# A nanobody against a phage baseplate plug protein

A phenylalanine on a loop marks this site, flanked in sequence by a proline and several glutamates. The target is a phage baseplate plug family protein from Parasutterella, and the binder is a nanobody.

Target sequence: MKTYEIPLNSFAEEFNVEIQGVNYLLRTKWNEPLQEWTLDIGRSENDWLIRNLALVAGENLLQQYEHLKLGFGLIVVTDGDEKADPTETNLGTDSHLIVVTND

Starting nanobody: QVQLQESGGGLVQAGGSLRLSCAASAALSSFDNMGWYRQAPGKERAAAAAAYSDGRTAAADSVKGRFTISRDNAKNTVYLQMNSLKPEDTAVYYCAAFLKGSPAYWYWGQGTQVTVSS

The two are predicted to dock like this:
Amino acid sequence: MKTYEIPLNSFAEEFNVEIQGVNYLLRTKWNEPLQEWTLDIGRSENDWLIRNLALVAGENLLQQYEHLKLGFGLIVVTDGDEKADPTETNLGTDSHLIVVTND
Amino acid sequence: QVQLQESGGGLVQAGGSLRLSCAASAALSSFDNMGWYRQAPGKERAAAAAAYSDGRTAAADSVKGRFTISRDNAKNTVYLQMNSLKPEDTAVYYCAAFLKGSPAYWYWGQGTQVTVSS
């Protein structure tokens, strides 16, 4: 099992990242009504695979998406309190998005 | 090991401009994310602007339209052009770069002070 971090910031952003040789487009947003960060995962701006995935600490965020056969998991880990969800201001600094692979 | 060196901070009147520079000891293409972060007295460090390897950029709402991040790959340097400065922009500004790996690692500069007087 290998892990590595996808760097995020506490503002809306959209960027490409390579995971296991495959390019993905990631987009984050703060959802003000729900008080949570969300993540969209796609192959391009015209091919979104997952929308509005809540960035919350704990179990693999992609557990319900195994049918997509992405081949990796995503977890959120917060410094000092691994069960704490990201806040509006600490995503990327204290709360980290971690890719988990079985390599 | 990557080293980042900030420069260009200083004292400026409100409404003025400054350009911060961050020289990296490695090619800028080595980083998934490079950006400018700031920490005002008594506050937590916060991201101000970020640049990505695909050419996209992003910025905090508080600085959108006023701050522009850019890069010069030939000089391994990232810039932050700060216009229309306000007293609330007063902070220590840090350049940071993220190298993907196992373990992943953030590289930080030592910071440069920006003070905006009213």
């Amino acid at each position: 099992m290998k892990t590595y971090e996808i760097p995020l910031n506490s503002f809306a952003e959209e960027f490409n990242v390579e995971i296991q040789g495959v390019n993905y487009l990631l987009r984050t947003k703060w959802n003000e009504p729900l008080q949570e960060w969300t993540l969209d995962i796609g192959r391009s701006e015209n091919d979104w695979l997952i929308r509005n995935l809540a960035l919350v600490a704990g179990e693999n965020l992609l557990q319900q998406y195994e049918h997509l056969k992405l081949g990796f998991g995503l977890i959120v880990v917060t410094d000092g309190d691994e069960k704490a969800d990201p806040t509006e201001t600490n995503l990327g600094t204290d709360s980290h998005l971690i890719v988990v692979t079985n390599d | 090991q990557v080293q980042l060196q900030e420069s260009g901070g200083g004292l400026v009147q409100a409404g003025g401009s400054l350009r911060l520079s961050c020289a990296a000891s490695a090619a800028l293409s080595s980083f998934d994310n490079m950006g400018w972060y700031r920490q005002a007295p008594g506050k937590e460090r916060a991201a101000a602007a970020a640049a990505y390897s695909d050419g996209r950029t992003a910025a905090a709402d508080s600085v959108k339209g006023r701050f522009t991040i850019s890069r010069d790959n030939a000089k391994n340097t990232v810039y932050l052009q700060m216009n229309s400065l306000k007293p609330e922009d007063t902070a220590v500004y840090y350049c940071a770069a993220f190298l993907k790996g196992s373990p992943a690692y953030w590289y930080w500069g030592q910071g440069t002070q920006v003070t905006v007087s009213s």

All structures and binding outcomes here are computational predictions, and none has been measured. Numbering runs sequentially along each chain and follows no antibody scheme.

In the starting model, that phenylalanine, target F11, rests against binder A47, A50 and A58. CDR2 also meets the target strand from E13 to N16, while CDR1 and CDR3 meet target P7. Each mutant is compared with the parent sequence, meaning the best design so far, and only improvements are carried forward.

## The CDR2 and CDR3 faces

D54->S + F98->L is predicted to be strongly deleterious. In the parent sequence, D54 of CDR2 hydrogen-bonds to target N16, including its backbone, and F98 of CDR3 lies against target E5 and P7. The mutant cannot be placed reliably on the target, and the two substitutions cannot be judged separately.

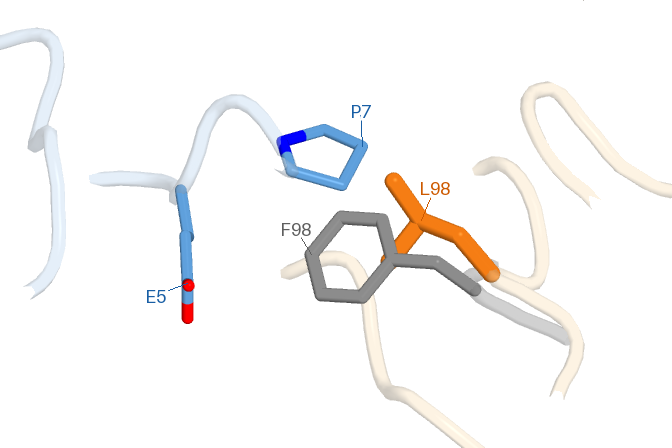
F98->L near target E5 and P7, overlaid on the parent pose, with the old side chain gray, the new one orange and target residues blue. Only one of the repeated predictions is pictured each time, with dashes for its possible hydrogen bonds; some don't hold up in repeat predictions, and the text doesn't count them.

K100->F, in CDR3, is predicted to be neutral. The lysine has no persistent partner, whereas the phenylalanine reaches target V17. An added hydrophobic contact need not improve a design, and the binder keeps K100.

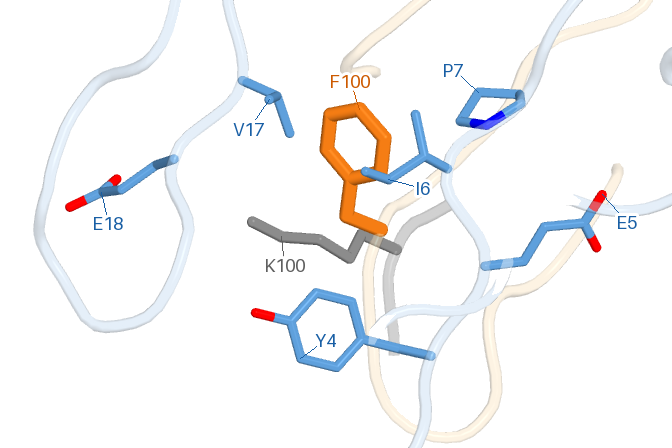
K100->F with target Y4 to P7, V17 and E18.

With A50->V + D54->Y, both in CDR2, the modelled interface deteriorates. Binder A50 sits against target F11, but the larger valine only grazes F11 and N9. The tyrosine trades the bonds to target N16 for a hydrogen bond to the target E14 backbone and packing against E14 and F15. Binder A58 also loses target E13. The new contacts apparently do not repay the losses.

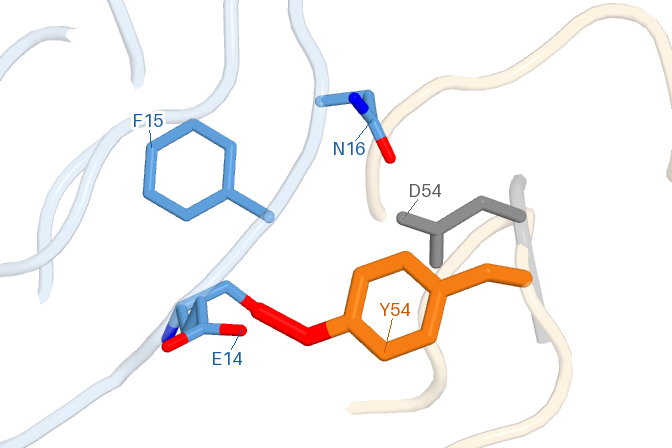
D54->Y beside target E14, F15 and N16.

## CDR2 along the target's loop and acidic strand

Y52->V + A59->F gives a far poorer predicted binder. Binder Y52 hydrogen-bonds to target E13 and lies against E13 and F15, while binder A59 only brushes target F11. Valine has neither the reach nor the hydroxyl of tyrosine, but no dependable complex emerges, and either substitution could be responsible.

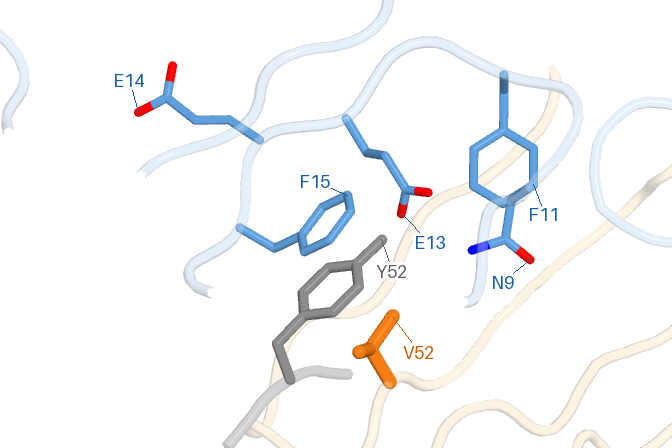
Y52->V among target N9, F11 and E13 to F15.

A59->I alone is predicted to impair binding severely. The alanine's marginal contact with target F11 gives way to a model with no reliable placement. A bulky, branched side chain may fit poorly in this parent sequence, though the contacts do not explain so large a loss.

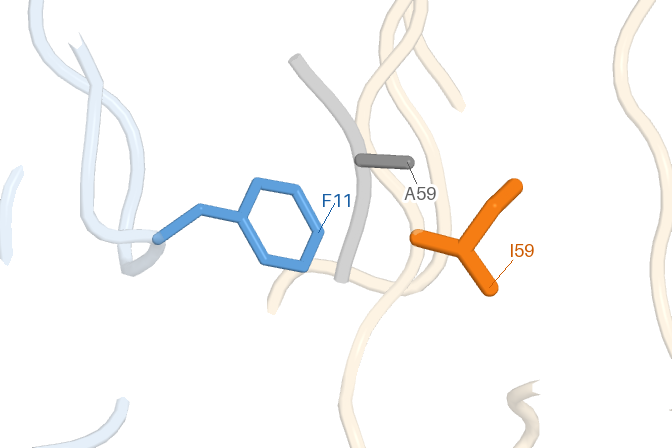
A59->I next to target F11.

R56->N is predicted to be strongly deleterious. The arginine lies along target E14 and forms salt bridges with target E14 and E45. Asparagine is polar but short and uncharged, and the mutant's position on the target becomes uncertain.

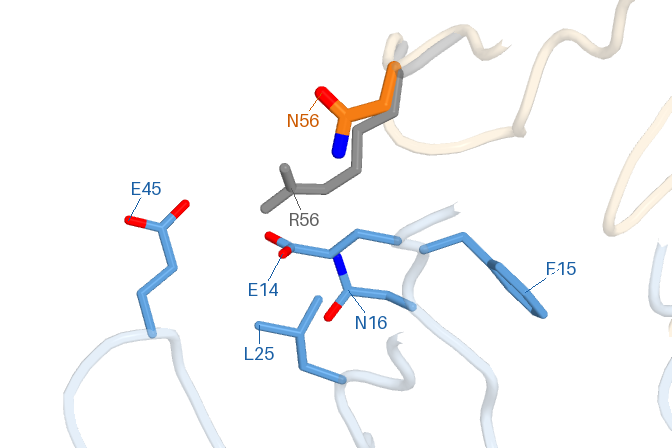
R56->N with target E14 to N16, L25 and E45.

Under R56->F, the modelled interface deteriorates sharply. An aromatic ring could in principle replace the arginine's packing, but it cannot pair with the two glutamates, and no convincing complex forms.

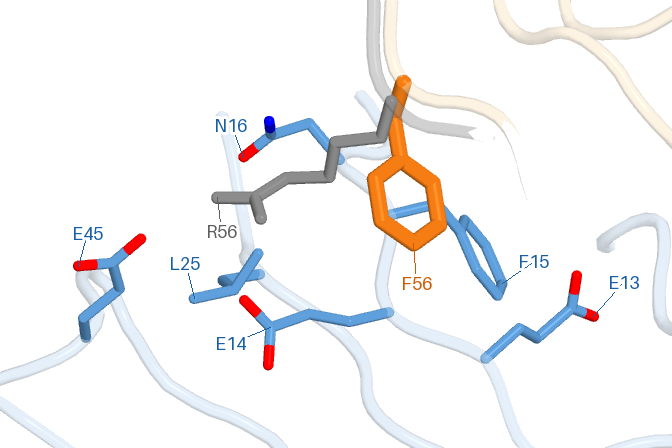
R56->F with target E13 to N16, L25 and E45.

R56->S is a much poorer predicted binder, again without a trustworthy placement. An amide, a ring and a small hydroxyl have each failed to replace arginine, which suggests that target E14 and E45 call for a long, positively charged partner.

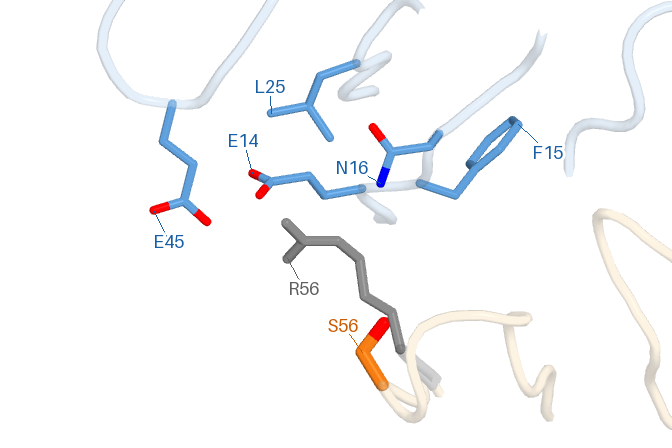
R56->S with target E14 to N16, L25 and E45.

## CDR3 at target E5 and P7

F98->R is predicted to impair binding. The ring's packing against target E5 and P7 is replaced by a salt bridge to E5 and a hydrogen bond to target H96, and the nanobody shifts. Binder N33 gains hydrogen bonds to target L8 and N9, and binder Y37 reaches target T93. However, binder N33, A50 and Y52 lose their packing against target P7, F11 and F15, respectively. The new charge pair seems to come at the expense of fit elsewhere.

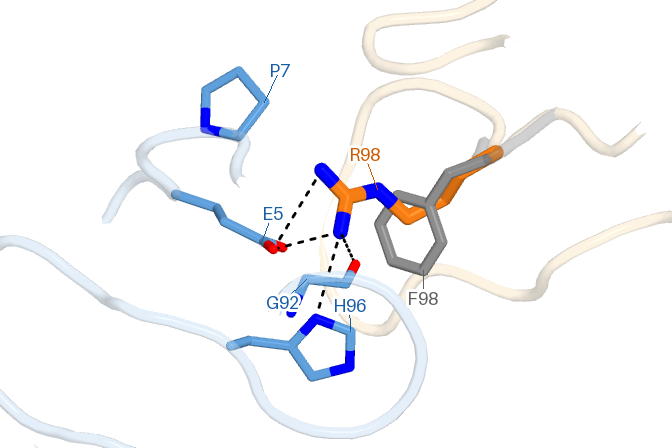
F98->R near target E5, P7, G92 and H96, with the old binder overlaid on the new pose.

## CDR2 and its neighbours, from target P7 to N16

D54->T is predicted to be highly deleterious. The aspartate's hydrogen bonds to target N16 give way to a complex with no well-defined arrangement. This substitution isolates binder position 54 and suggests that a hydroxyl on a branched side chain cannot stand in for the carboxylate.

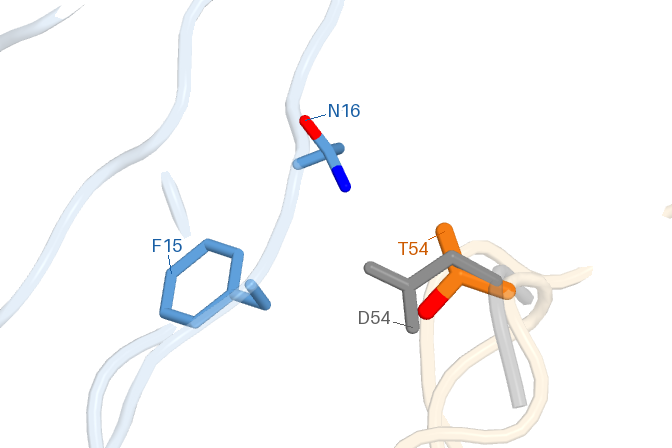
D54->T beside target F15 and N16, overlaid on the parent pose.

A58->I yields a far poorer predicted binder. The alanine's methyl group already touches target F11 and E13, and the isoleucine mutant cannot be positioned with confidence. There is probably too little room for a larger group.

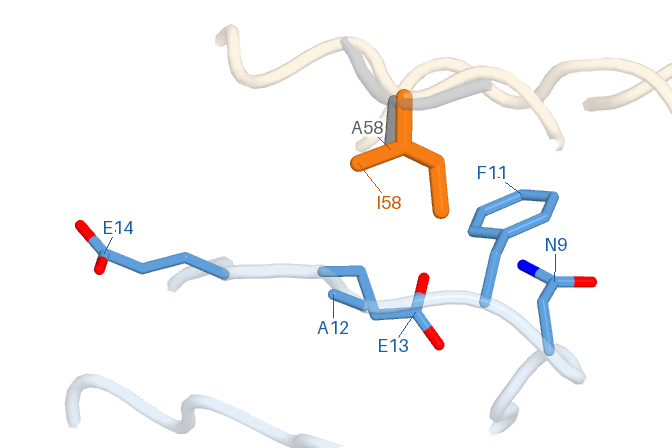
A58->I near target N9 and F11 to E14, overlaid on the parent pose.

Y52->R + G101->Y is predicted to improve binding greatly. The arginine keeps contact with target F15, replaces the hydrogen bond to target E13 with a salt bridge, and adds a hydrogen bond to the target P7 backbone. In CDR3, G101 only skims target Y4, and the tyrosine finds no consistent partner. Elsewhere, binder N33 and E44 gain hydrogen bonds to target N9 and T89, respectively, binder Y37 meets target T93, and binder A47 loses target N9. The contacts point toward the arginine, but this pair alone cannot assign credit. Both substitutions enter the parent sequence.

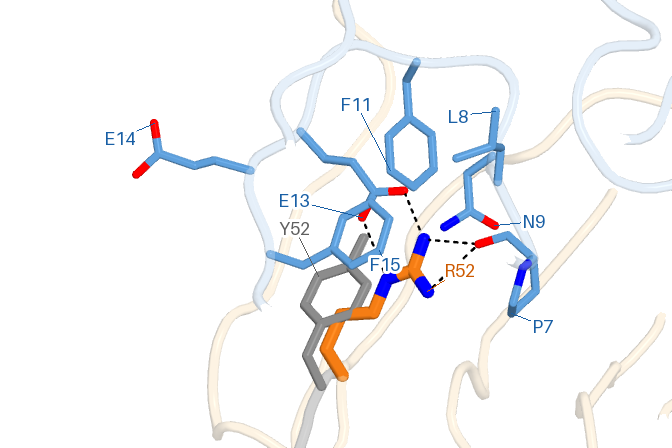
Y52->R among target P7 to N9, F11 and E13 to F15.

## Binder positions 52 and 98 around target P7

With R52->Y + F98->Y, the modelled interface deteriorates greatly. Restoring binder Y52 gives up the salt bridge to target E13 and the bond to the target P7 backbone. Binder Y98 still lies against target E5 and P7 and adds a hydrogen bond to the E5 backbone. Binder D32, N33 and Y37 lose contacts with target P7, N9 and T93, respectively, while binder A47 regains target N9.

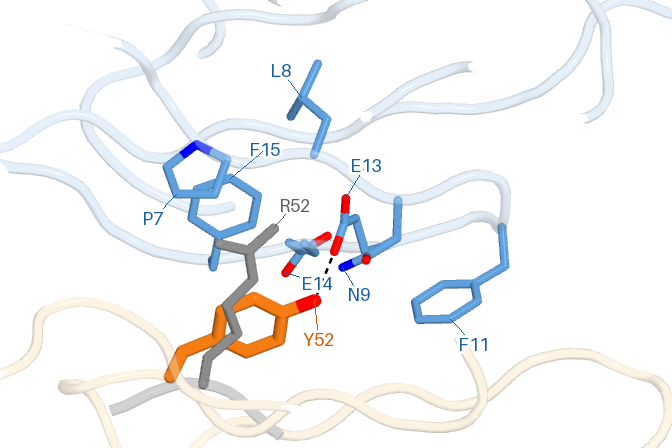
R52->Y among target P7 to N9, F11 and E13 to F15.

F98->Y by itself is predicted to be neutral and is not kept. Either ring covers target E5 and P7, so the hydroxyl appears to add little. This mutant differs from the previous one only at binder position 52, which ties the previous loss to removal of the arginine.

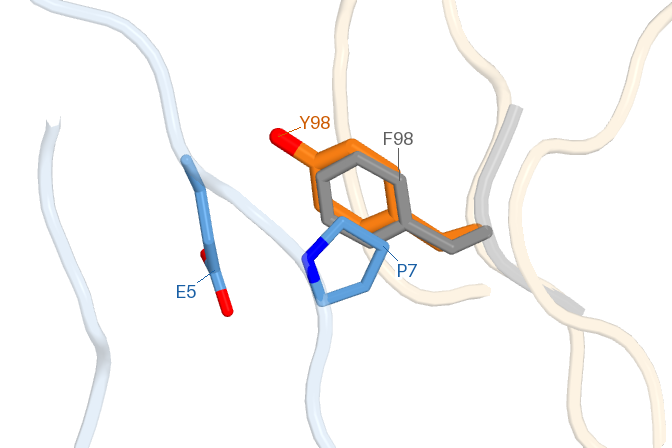
F98->Y against target E5 and P7.

R52->K is predicted to be beneficial. Lysine keeps the bond to the target P7 backbone, the salt bridge to target E13 and the packing against target F15, while binder R56 loses its packing against target E14. Both side chains offer a positive charge on a long aliphatic stem. The slimmer lysine may fit more easily, though the contacts do not explain its advantage. K52 joins the parent sequence.

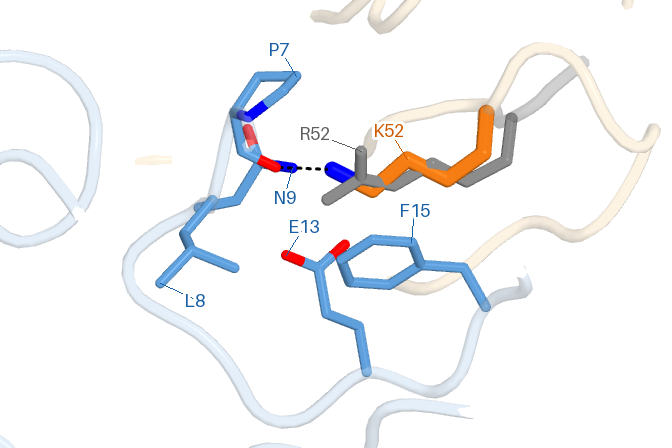
R52->K with target P7 to N9, E13 and F15.

F98->I makes a better predicted binder. Isoleucine touches target E5 and P7 as the ring did. Nearby, binder Y101 gains a hydrogen bond to the target E18 backbone and binder W106 reaches target E5, although binder A50 and R56 lose packing against target F11 and F15, respectively. A more compact hydrophobic group may let the rest of CDR3 settle closer. The isoleucine is carried forward.

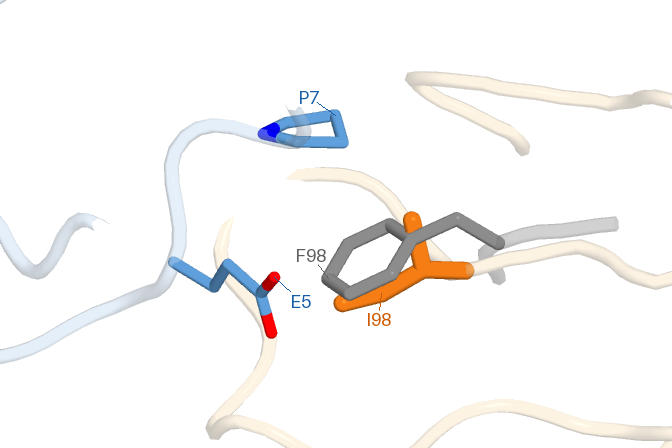
F98->I against target E5 and P7.

## Contacts around target N9, F11 and N16

A59->V leaves predicted binding essentially unchanged. Like alanine, valine makes only glancing contact with target F11, though binder A50 regains its packing there. The contrast with isoleucine could reflect valine's smaller size or the altered parent sequence. The binder keeps A59.

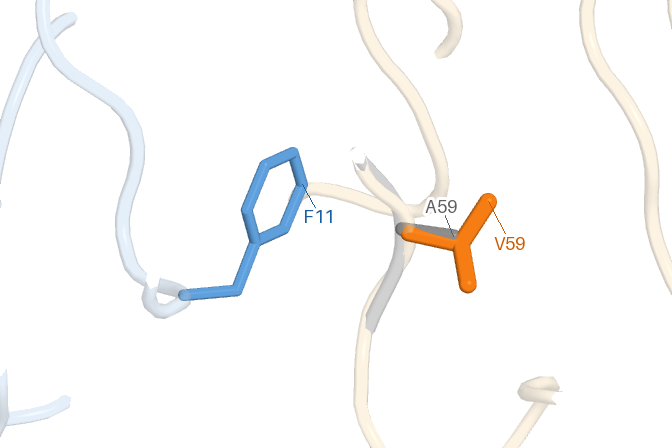
A59->V next to target F11.

N33->H + D54->R is predicted to be strongly deleterious. N33 of CDR1 rests on target P7 and hydrogen-bonds to target N9, while binder D54 lies against target F15 and N16 and hydrogen-bonds to N16. The mutant has no reliable bound arrangement. Losing the aspartate is a plausible cause, but the histidine's share is unknown.

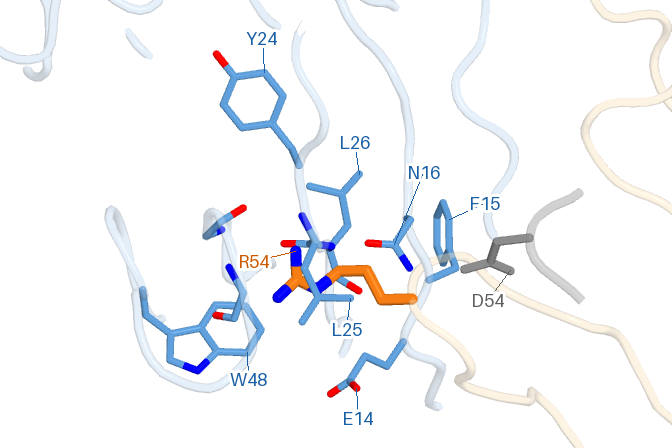
D54->R overlaid on the parent pose, with target residues including E14 to N16, L25 and W48.

D54->Y + Y101->F is predicted to impair binding severely. The pair removes both the carboxylate that bonds to target N16 and the hydroxyl of binder Y101, a residue that touches target Y4 and bonds to the target E18 backbone. The model is too uncertain to show new contacts, and the two effects cannot be separated.

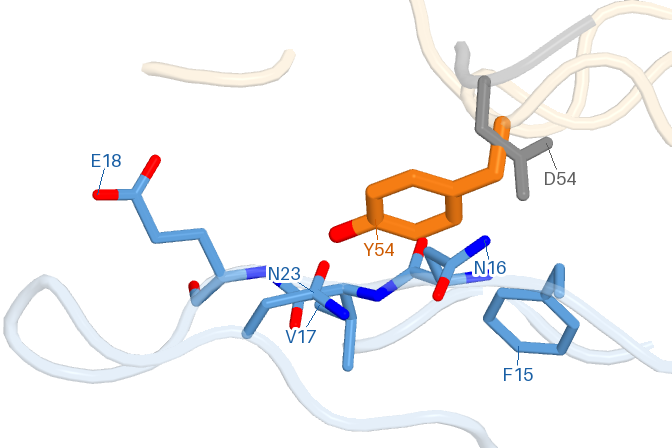
D54->Y near target F15 to E18 and N23, overlaid on the parent pose.

## The interface as a whole

The best design carries Y52->K + F98->I + G101->Y. It is a far better predicted binder than the starting nanobody, and its interface is modelled with confidence.

Final nanobody: QVQLQESGGGLVQAGGSLRLSCAASAALSSFDNMGWYRQAPGKERAAAAAAKSDGRTAAADSVKGRFTISRDNAKNTVYLQMNSLKPEDTAVYYCAAILKYSPAYWYWGQGTQVTVSS

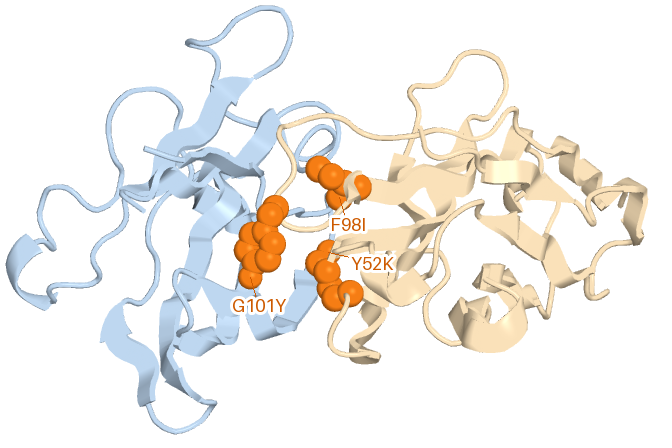
The final complex, with the target pale blue, the binder pale orange and side chains that differ from the start as orange spheres.

The predictions favor long, positive side chains in CDR2 facing the target's glutamates. Binder position 52 does best with lysine, followed by arginine, pairing with target E13 while reaching the target P7 backbone. Position 56 favors arginine for target E14 and E45. Beside these charges, the models favor aspartate at binder position 54 for target N16 and a small alanine at 58 against target F11.

In CDR3, position 98 favors a hydrophobic group over target E5 and P7, with isoleucine ahead of the aromatic rings. Binder Y101 contacts target Y4 and E18, though its own contribution is never isolated. Binder N33, Y37 and W106 complete the surface around target P7, N9 and T93, but none is varied alone.

The predictions argue against removing the binder's charges at 52, 54 or 56, placing isoleucine at 58 or 59, and trading the hydrophobic packing at 98 for a salt bridge.